# Designing a minibinder against a DUF4440 domain protein

The target is a DUF4440 domain-containing protein from Nonomuraea.

Target sequence: MTRHGAHGTDEAHAARAEEAREDVIPEKLVRAEEARGDVMPVRAEEARRDVMPVRAEEARRDVMLEELVPAEVVRHHEVIGRWLAGTAPGEAFEEFARAHAPSFTLAAPDGRLMSRAEVLAEVEAAHGRVPGARIEIRHVTVVAAAGSLVVAAYEEWQQGAGRRSTVVFERGPSDRLSWLHLHETPLGGSGAE

Starting binder sequence: MKRGHSFMAQTIYQPYMNKMINIAKRGRETGDLEEALREVEETLRQYEEAMREFEEAMERARQ

Co-folded model of the target and the binder:
């Protein structure tokens, strides 16, 4: 099912997004809110009012992140996939670069911690170097969210080889997710060398 | 150049290696070994060219 708003709208089914179960609050979202249960009663009415809008806003945001995060992960990997395959023009590199926060870092599968500039230089040099590249994203999960920060996990698969990734996003204007940190490990505890 | 040196070198290498492994498996299953060898050799040449071009692009970026 494409997208279905229960009511004002909008999600749908299949797969793990499980948008069709909008009345289900993921346990981690509930627990995160409870962990913040740090109410300070100065004036009962005012204190409750401040806490309630913050908790309600965070709950609504967390529900929306279940759609936004998988979409951004997929979008980003479609961009780099076309770049690697050589089916994207040179100006498409700007779209890849813009997704990353100025302080972006990558913990690569070999353990190297790379800066934004280092990652971008290597990706730029790889334009067209993997003909037929296609990256499949699986099992996107929002792990935690607090304030503007979102932590998610997913798998990326390319021709039978997979990586398990943890990403930290910073949420910006218009619900745009900026890639702040990415940690990648090989699937299967790879001993292949 | 060592295959594991840079982040992108591993990303380039892996699909080619998996492709050659799959070609060899299919050749054993079908008995078309001569065709499988040709496909592996061509795939290897493509990988070597891709790595050469990547290394040249990295070298230009340093200058």
């Amino acid at each position: 099912m494409t997208r279905h708003g229960a009511h004002g709208t909008d999600e749908a089914h299949a797969a793990r997004a499980e948008e069709a179960r909008e009345d289900v609050i993921p346990e981690k979202l509930v627990r995160a809110e409870e962990a913040r249960g740090d109410v300070m009663p100065v004036r009962a009415e005012e204190a409750r009012r401040d806490v309630m809008p913050v908790r309600a806003e965070e709950a609504r945001r967390d529900v929306m992140l279940e759609e936004l995060v998988p979409a951004e992960v997929v979008r980003h990997h479609e961009v780099i996939g076309r770049w690697l395959a050589g089916t994207a023009p040179g100006e498409a590199f700007e779209e890849f670069a813009r997704a990353h926060a100025p302080s972006f870092t990558l913990a690569a599968p070999d353990g190297r911690l790379m800066s934004r500039a280092e990652v971008l230089a290597e990706v730029e040099a790889a334009h067209g170097r993997v003909p037929g590249a296609r990256i499949e994203i699986r099992h996107v999960t929002v792990v935690a969210a607090a304030g503007s920060l979102v932590v998610a996990a997913y798998e990326e698969w390319q021709q039978g080889a997979g990586r398990r990734s943890t990403v930290v996003f910073e949420r910006g204007p218009s619900d745009r997710l900026s890639w702040l940190h990415l940690h990648e490990t090989p699937l299967g505890g790879s001993g292949a060398e | 150049m060592k295959r594991g040196h840079s982040f992108m070198a591993q990303t380039i290498y892996q699909p080619y290696m998996n492709k050659m492994i799959n070609i060899a498996k299919r050749g054993r299953e079908t008995g078309d070994l001569e065709e499988a060898l040709r496909e592996v050799e061509e795939t290897l040449r493509q990988y070597e060219e891709a790595m050469r071009e990547f290394e040249e692009a990295m070298e230009r970026a340093r200058q």

Every structure here is generated by a model, and every effect on binding is predicted from those structures rather than measured.

## The first helix and its neighbors

What happens to predicted binding when the binder carries Q10D? In the starting design, our reference, Q10 lies in the first helix and only grazes the target's R163.

Binding probably stays level, so the reference is kept. D10 forms a salt bridge with R163, as an acid beside an arginine often does. The cost of stripping water from both charges may cancel the gain.

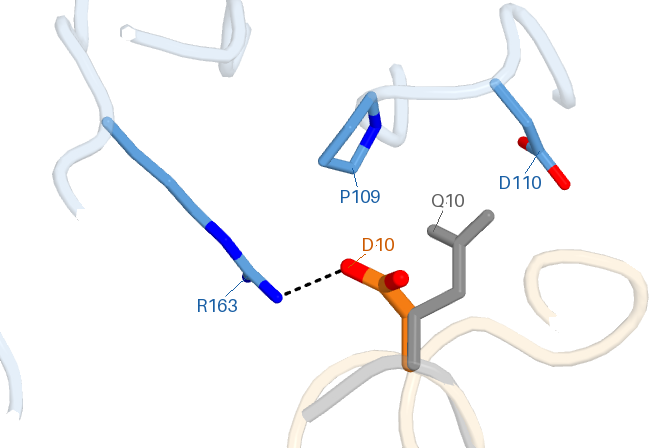
Q10D beside the target's P109, D110 and R163, with the old side chain in gray, the new one in orange and target residues in blue. Throughout, dashed lines are the polar contacts of just the one model drawn; a bond that most other predictions lack is treated as absent in the text.

Can you tell whether F7K+P15S+F54Y gives the target a stronger predicted partner? In the binder's first helix, F7 rests against the target's L106 and M114 and hydrogen-bonds through its backbone to E122, while P15 meets V130 and Q158. In the binder's second helix, F54 covers the target's E122, A125, A126 and R129.

The prediction is a weaker partner, and the mutant is dropped. The model cannot place it reliably, so there are no new contacts to inspect. All three changes add polarity where nonpolar side chains lay against the target, a plausible cause, though their shares cannot be separated.

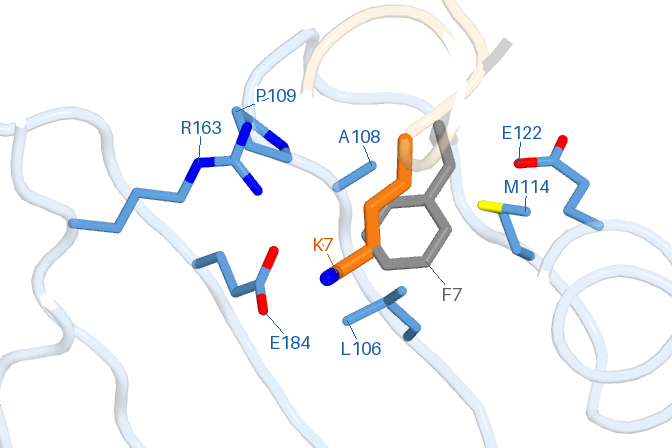
F7K with the target's L106, A108, P109, M114, E122, R163 and E184.

Tighter or looser after F7V+N18S+E53Q? Besides F7 on the target's L106 and M114, this involves the binder's N18, hydrogen-bonded to the backbone of the target's Q159, and the binder's E53, salt-bridged to the target's R129.

Looser, by prediction, and no dependable bound structure emerges. Valine fills less space than phenylalanine, serine has less reach than asparagine, and glutamine lacks the charge for a salt bridge. Any of these could contribute.

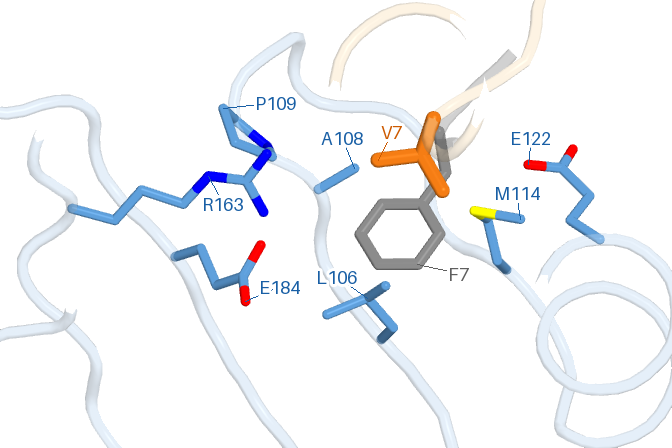
F7V amid the target's L106, A108, P109, M114, E122, R163 and E184.

True or false: F7M+P15D+E53G would outperform the reference in modelled binding? The binder's F7 currently contacts the target's L106 and M114, its P15 contacts V130 and Q158, and its E53 pairs with R129.

False: it is expected to underperform, and its placement is uncertain. Methionine is still hydrophobic, but aspartate brings a charge toward the target's nonpolar V130. Glycine both removes the salt bridge and tends to loosen a helix, so there is more than one suspect.

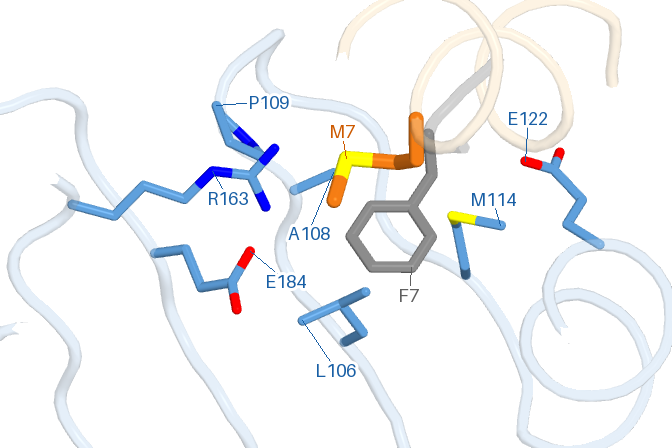
F7M, with the mutant laid over the earlier design's pose, near the target's L106, A108, P109, M114, E122, R163 and E184.

How does predicted binding respond to H5N? H5 sits in the loop before the binder's first helix and just brushes the target's D110.

It probably stays level, and H5 remains. N5 makes a backbone hydrogen bond to the target's R112. Such a bond needs no particular side chain, and in a possibly mobile loop it may be worth little.

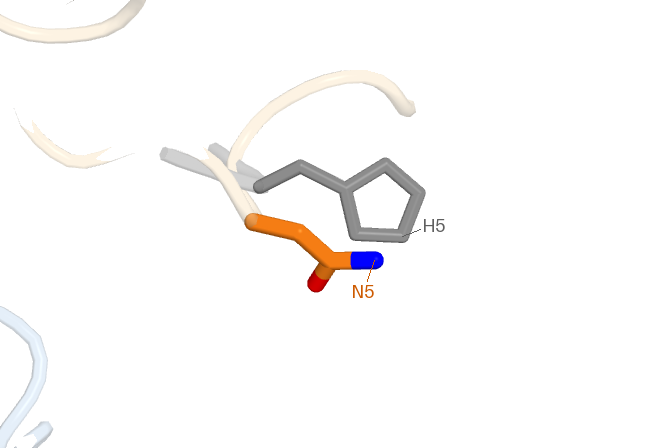
H5N, with no target residue near enough to draw.

Would T11V give the target a stronger partner? T11, in the binder's first helix, hydrogen-bonds to the target's R163.

No, the model predicts an equivalent one, so T11 stays. Valine has nearly the shape of threonine but no hydroxyl, and it makes only glancing contact with the target's L84, V130, Q158 and R163. Either the hydrogen bond contributes little or these light contacts make up for it.

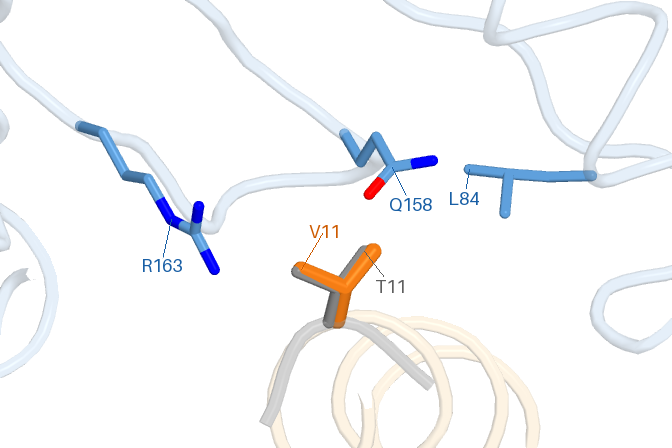
T11V next to the target's L84, Q158 and R163.

## Where the two helices meet the target

Is binding tighter or looser after F54D? The ring of the binder's F54 lies across E122, A125 and A126 of a target helix and reaches R129 just beyond it.

Looser, the model predicts, with no trustworthy binding position. This change comes alone, so the loss belongs to position 54. The target's alanines offer a nonpolar surface that a broad ring can cover. Aspartate probably leaves it bare, while bringing a negative charge toward the target's E122.

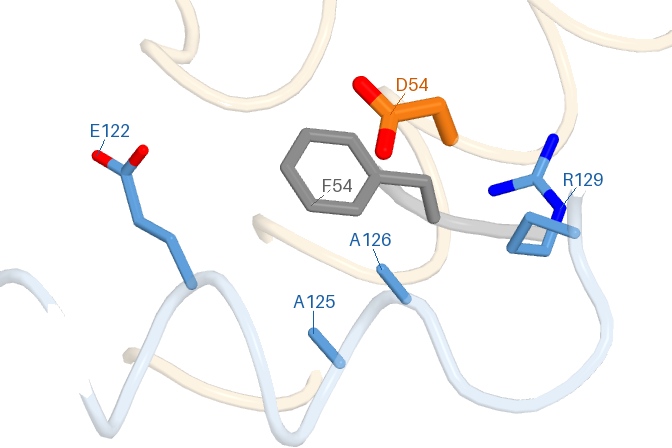
F54D facing the target's E122, A125, A126 and R129.

True or false: T11V+P15T+N18K would beat the reference? Along the binder's first helix, T11 hydrogen-bonds to the target's R163, P15 leans on V130 and Q158, and N18 bonds to the backbone of Q159.

False: predicted binding falls, and the model settles on no clear arrangement. Since T11V alone is neutral, suspicion shifts to P15T, N18K or the combination. Threonine adds a hydroxyl near the target's V130, and lysine may not reproduce the backbone bond of asparagine.

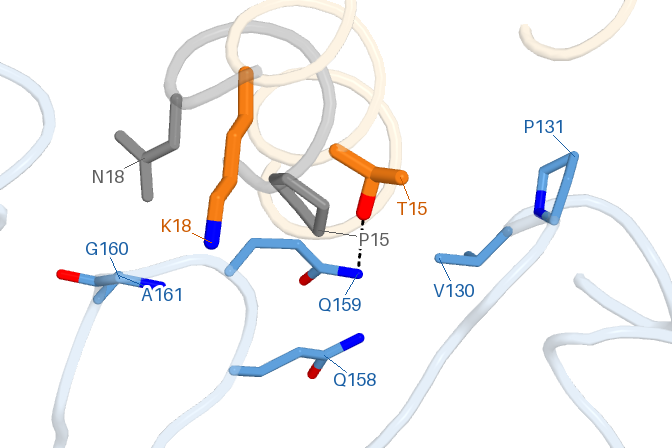
P15T and N18K with the target's V130, P131, Q158, Q159, G160 and A161.

What becomes of binding with F7H+I12F+F54Y? The binder's F7 touches the target's L106 and M114, its I12 nestles against R129 and V130, and its F54 spans E122, A125, A126 and R129.

It probably deteriorates, and the bound geometry is unresolved. Histidine is more polar than phenylalanine, a ring at position 12 may crowd the interface, and tyrosine needs room for its hydroxyl. F54Y has now appeared in two weaker mutants, but always with other changes, so its own effect is unknown.

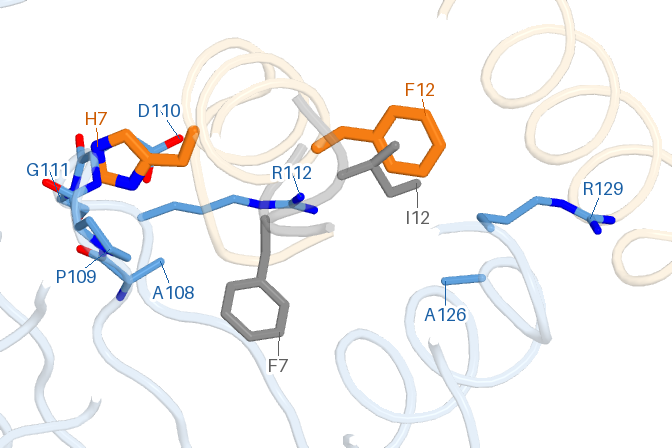
F7H and I12F, with the mutant laid over the earlier design's pose, near the target's A108, P109, D110, G111, R112, A126 and R129.

Can you work out whether P15F makes a stronger partner? P15 sits within the binder's first helix, touching the target's V130 and Q158.

Yes, it is predicted to be stronger, and this mutant becomes the reference. F15 keeps those neighbors and also reaches the target's L84, A133 and I135. The ring seems to fill a hydrophobic patch that proline cannot span, and replacing proline may also steady the helix. Elsewhere, the binder's Q10 gains a hydrogen bond to the target's D110, while the binder's N18 loses its bond to the backbone of Q159.

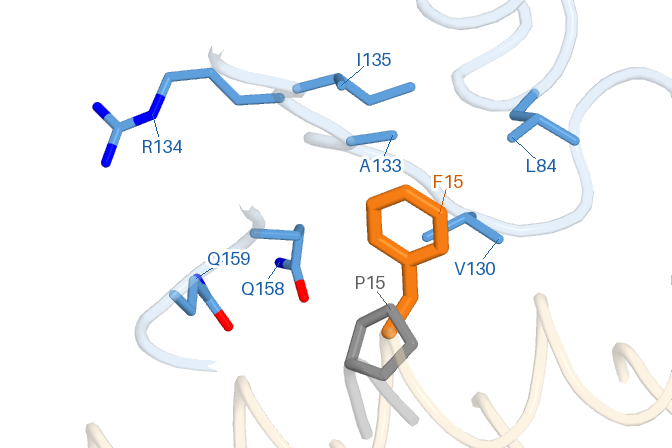
P15F among the target's L84, V130, A133, R134, I135, Q158 and Q159.

## Along the interface and around its rim

Tighter or looser with I21R added to the new reference? I21, further along the binder's first helix, has no lasting contact with the target.

Neither, really, according to the model, and the change is not kept. R21 finds no steady partner either, which probably explains why such a different side chain makes no difference.

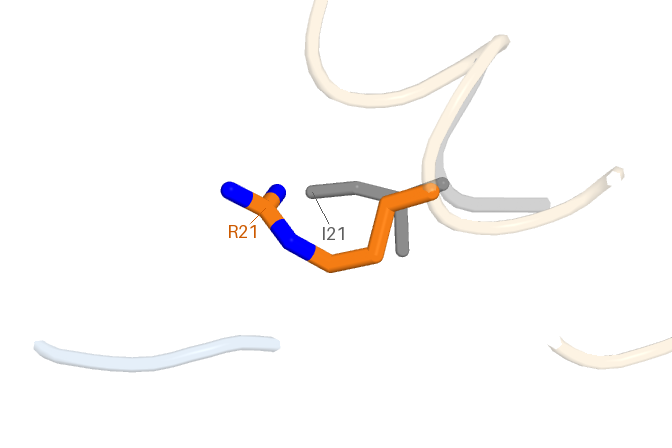
I21R, with no target residue close enough to appear.

True or false: F7M alone would outperform the reference? Here the binder's F7 lies against the target's L106, P109 and M114, with its backbone bonded to E122.

False: the two are predicted to tie, so F7 stays. M7 keeps the backbone bond and contacts the target's L106, M114, V119 and E122. The binder's Q10 loses its bond to the target's D110, and F15 loses touch with Q158. A flexible hydrophobic chain apparently can replace the ring. That points toward the other changes in F7M+P15D+E53G, although the reference was different then.

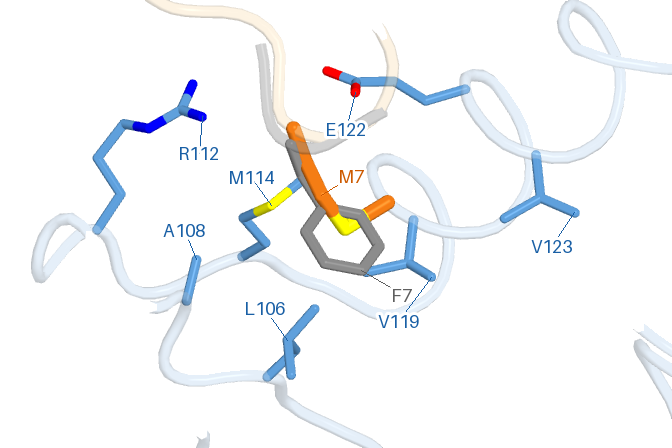
F7M against the target's L106, A108, R112, M114, V119, E122 and V123.

What happens to binding when the binder carries F7Y+A50L+A57P? F7 sits on the target's L106, P109 and M114. In the binder's second helix, A50 touches the target's R129 and A57 touches A125.

Binding probably deteriorates sharply, and the model finds no convincing fit. Proline could distort the helix that carries F54, leucine could crowd the target's R129, and tyrosine could bury an unpaired hydroxyl. None is tested separately.

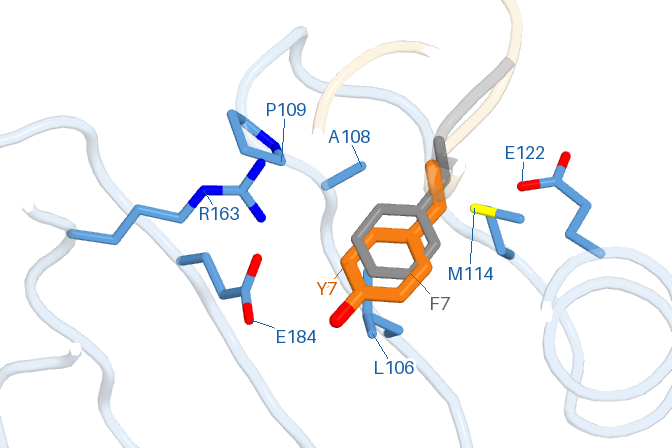
F7Y beside the target's L106, A108, P109, M114, E122, R163 and E184.

Would H5W offer the target a stronger partner? In the current reference, the binder's H5 makes a backbone hydrogen bond to the target's R112.

No, predicted binding is equivalent, and H5 is retained. W5 loses that bond and merely skims the target's D110. With asparagine and tryptophan both neutral, this loop position seems to have little say in binding.

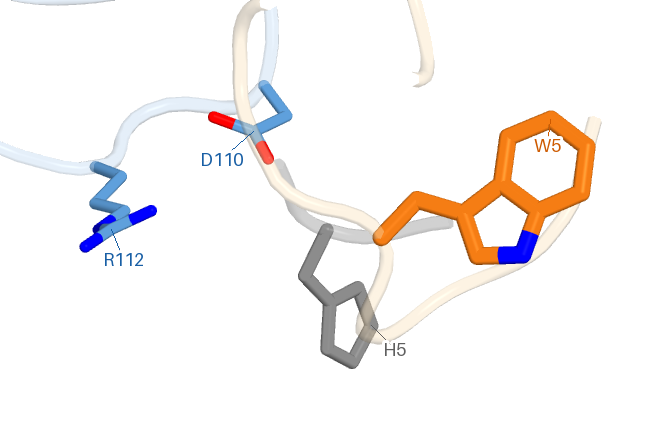
H5W near the target's D110 and R112.

Tighter or looser after F7W+K19R+A61L? The binder's F7 contacts the target's L106, P109 and M114, and its K19 only grazes Q159. A61, near the end of the binder's second helix, has no consistent contact.

Much tighter, by prediction, and all three changes pass into the reference. W7 lies against the target's L106, A108, M114, V119, E122 and V123, keeps the backbone bond to E122 and adds a hydrogen bond to E184. Tryptophan plausibly suits this site because it combines a broad nonpolar face with a ring NH that can bond to an acid.

R19 hydrogen-bonds to the target's Q159 and the backbone of P131, while L61 settles against the target's A121, E124 and A125. The binder's N18 gains contact with the target's G160 and a bond to the backbone of A161, and H5 loses its bond to R112. Each change makes new contacts, so the credit belongs to the set.

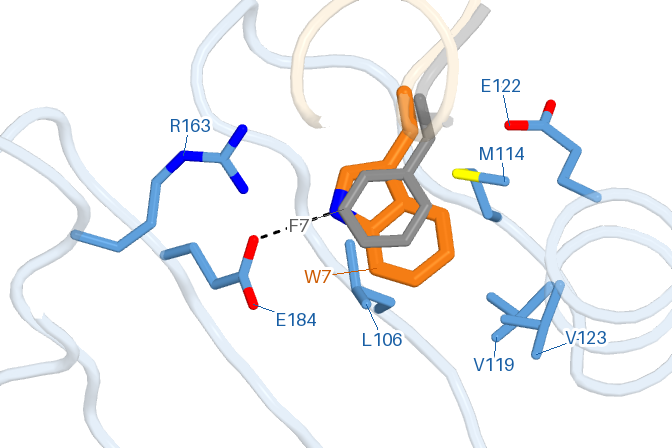
F7W with the target's L106, M114, V119, E122, V123, R163 and E184.

True or false: F15H+Y16F+R19K would outperform this reference? The binder's F15 touches the target's L84, V130, A133, I135, Q158 and Q159. Its Y16 rests on V130 and bonds to the backbone of R129, and its R19 bonds to Q159 and the backbone of P131.

False: it is predicted to underperform, and the reference stands. H15 retains only the target's V130 and Q159. F16, lacking a hydroxyl, just brushes R129 and P131, and K19 hardly reaches Q159. The binder's I12 also loses the target's V130, and N18 loses G160 and a bond to the backbone of Q158. These conservative-looking changes probably weaken the hydrophobic fit and the hydrogen bonding together.

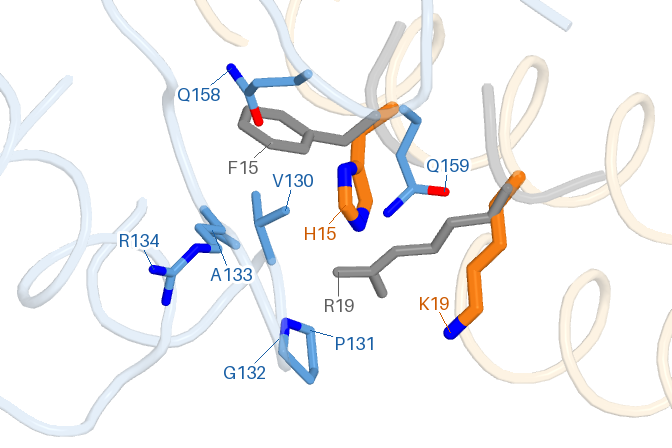
F15H and R19K near the target's V130, P131, G132, A133, R134, Q158 and Q159.

## The interface as a whole

The best design carries F7W+P15F+K19R+A61L. It is predicted to bind far better than the start, and its interface is modelled with confidence.

Its sequence: MKRGHSWMAQTIYQFYMNRMINIAKRGRETGDLEEALREVEETLRQYEEAMREFEEAMERLRQ

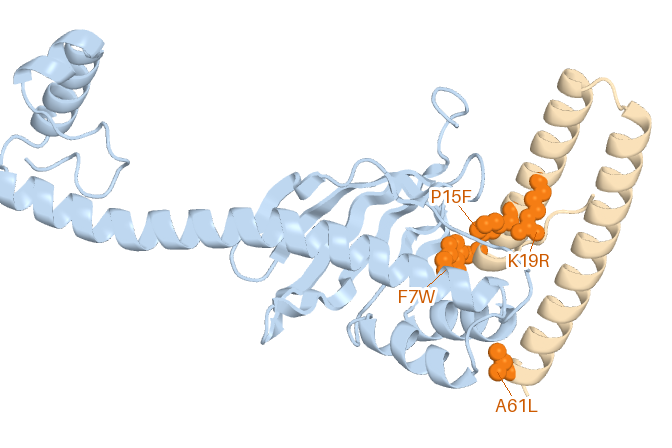
The whole final complex, with the target in pale blue, the binder in pale orange and side chains that differ from the start as orange spheres.

The predictions favor large hydrophobic side chains at three binder positions. F15 fills the patch around the target's L84, V130 and I135, and F54 covers A125 and A126; single changes support both. W7, supported only as part of a set, occupies the site around the target's L106, M114 and V123. The binder's M8, I12 and L61 extend this nonpolar surface.

Around it, the favored design has polar groups with specific partners. The binder's S6 and the backbone at positions 7 and 8 bond to the target's E122, Y16 and E53 engage R129, and N18 and R19 reach the loops around Q159 and P131. The changes tried alone at binder positions 5, 10, 11 and 21 bring no predicted gain.

The predictions most directly discourage aspartate at position 54. Less certainly, because the changes come in groups, they discourage small or polar replacements at 7 and 15, removal of the charge at 53, and proline or glycine within the second helix.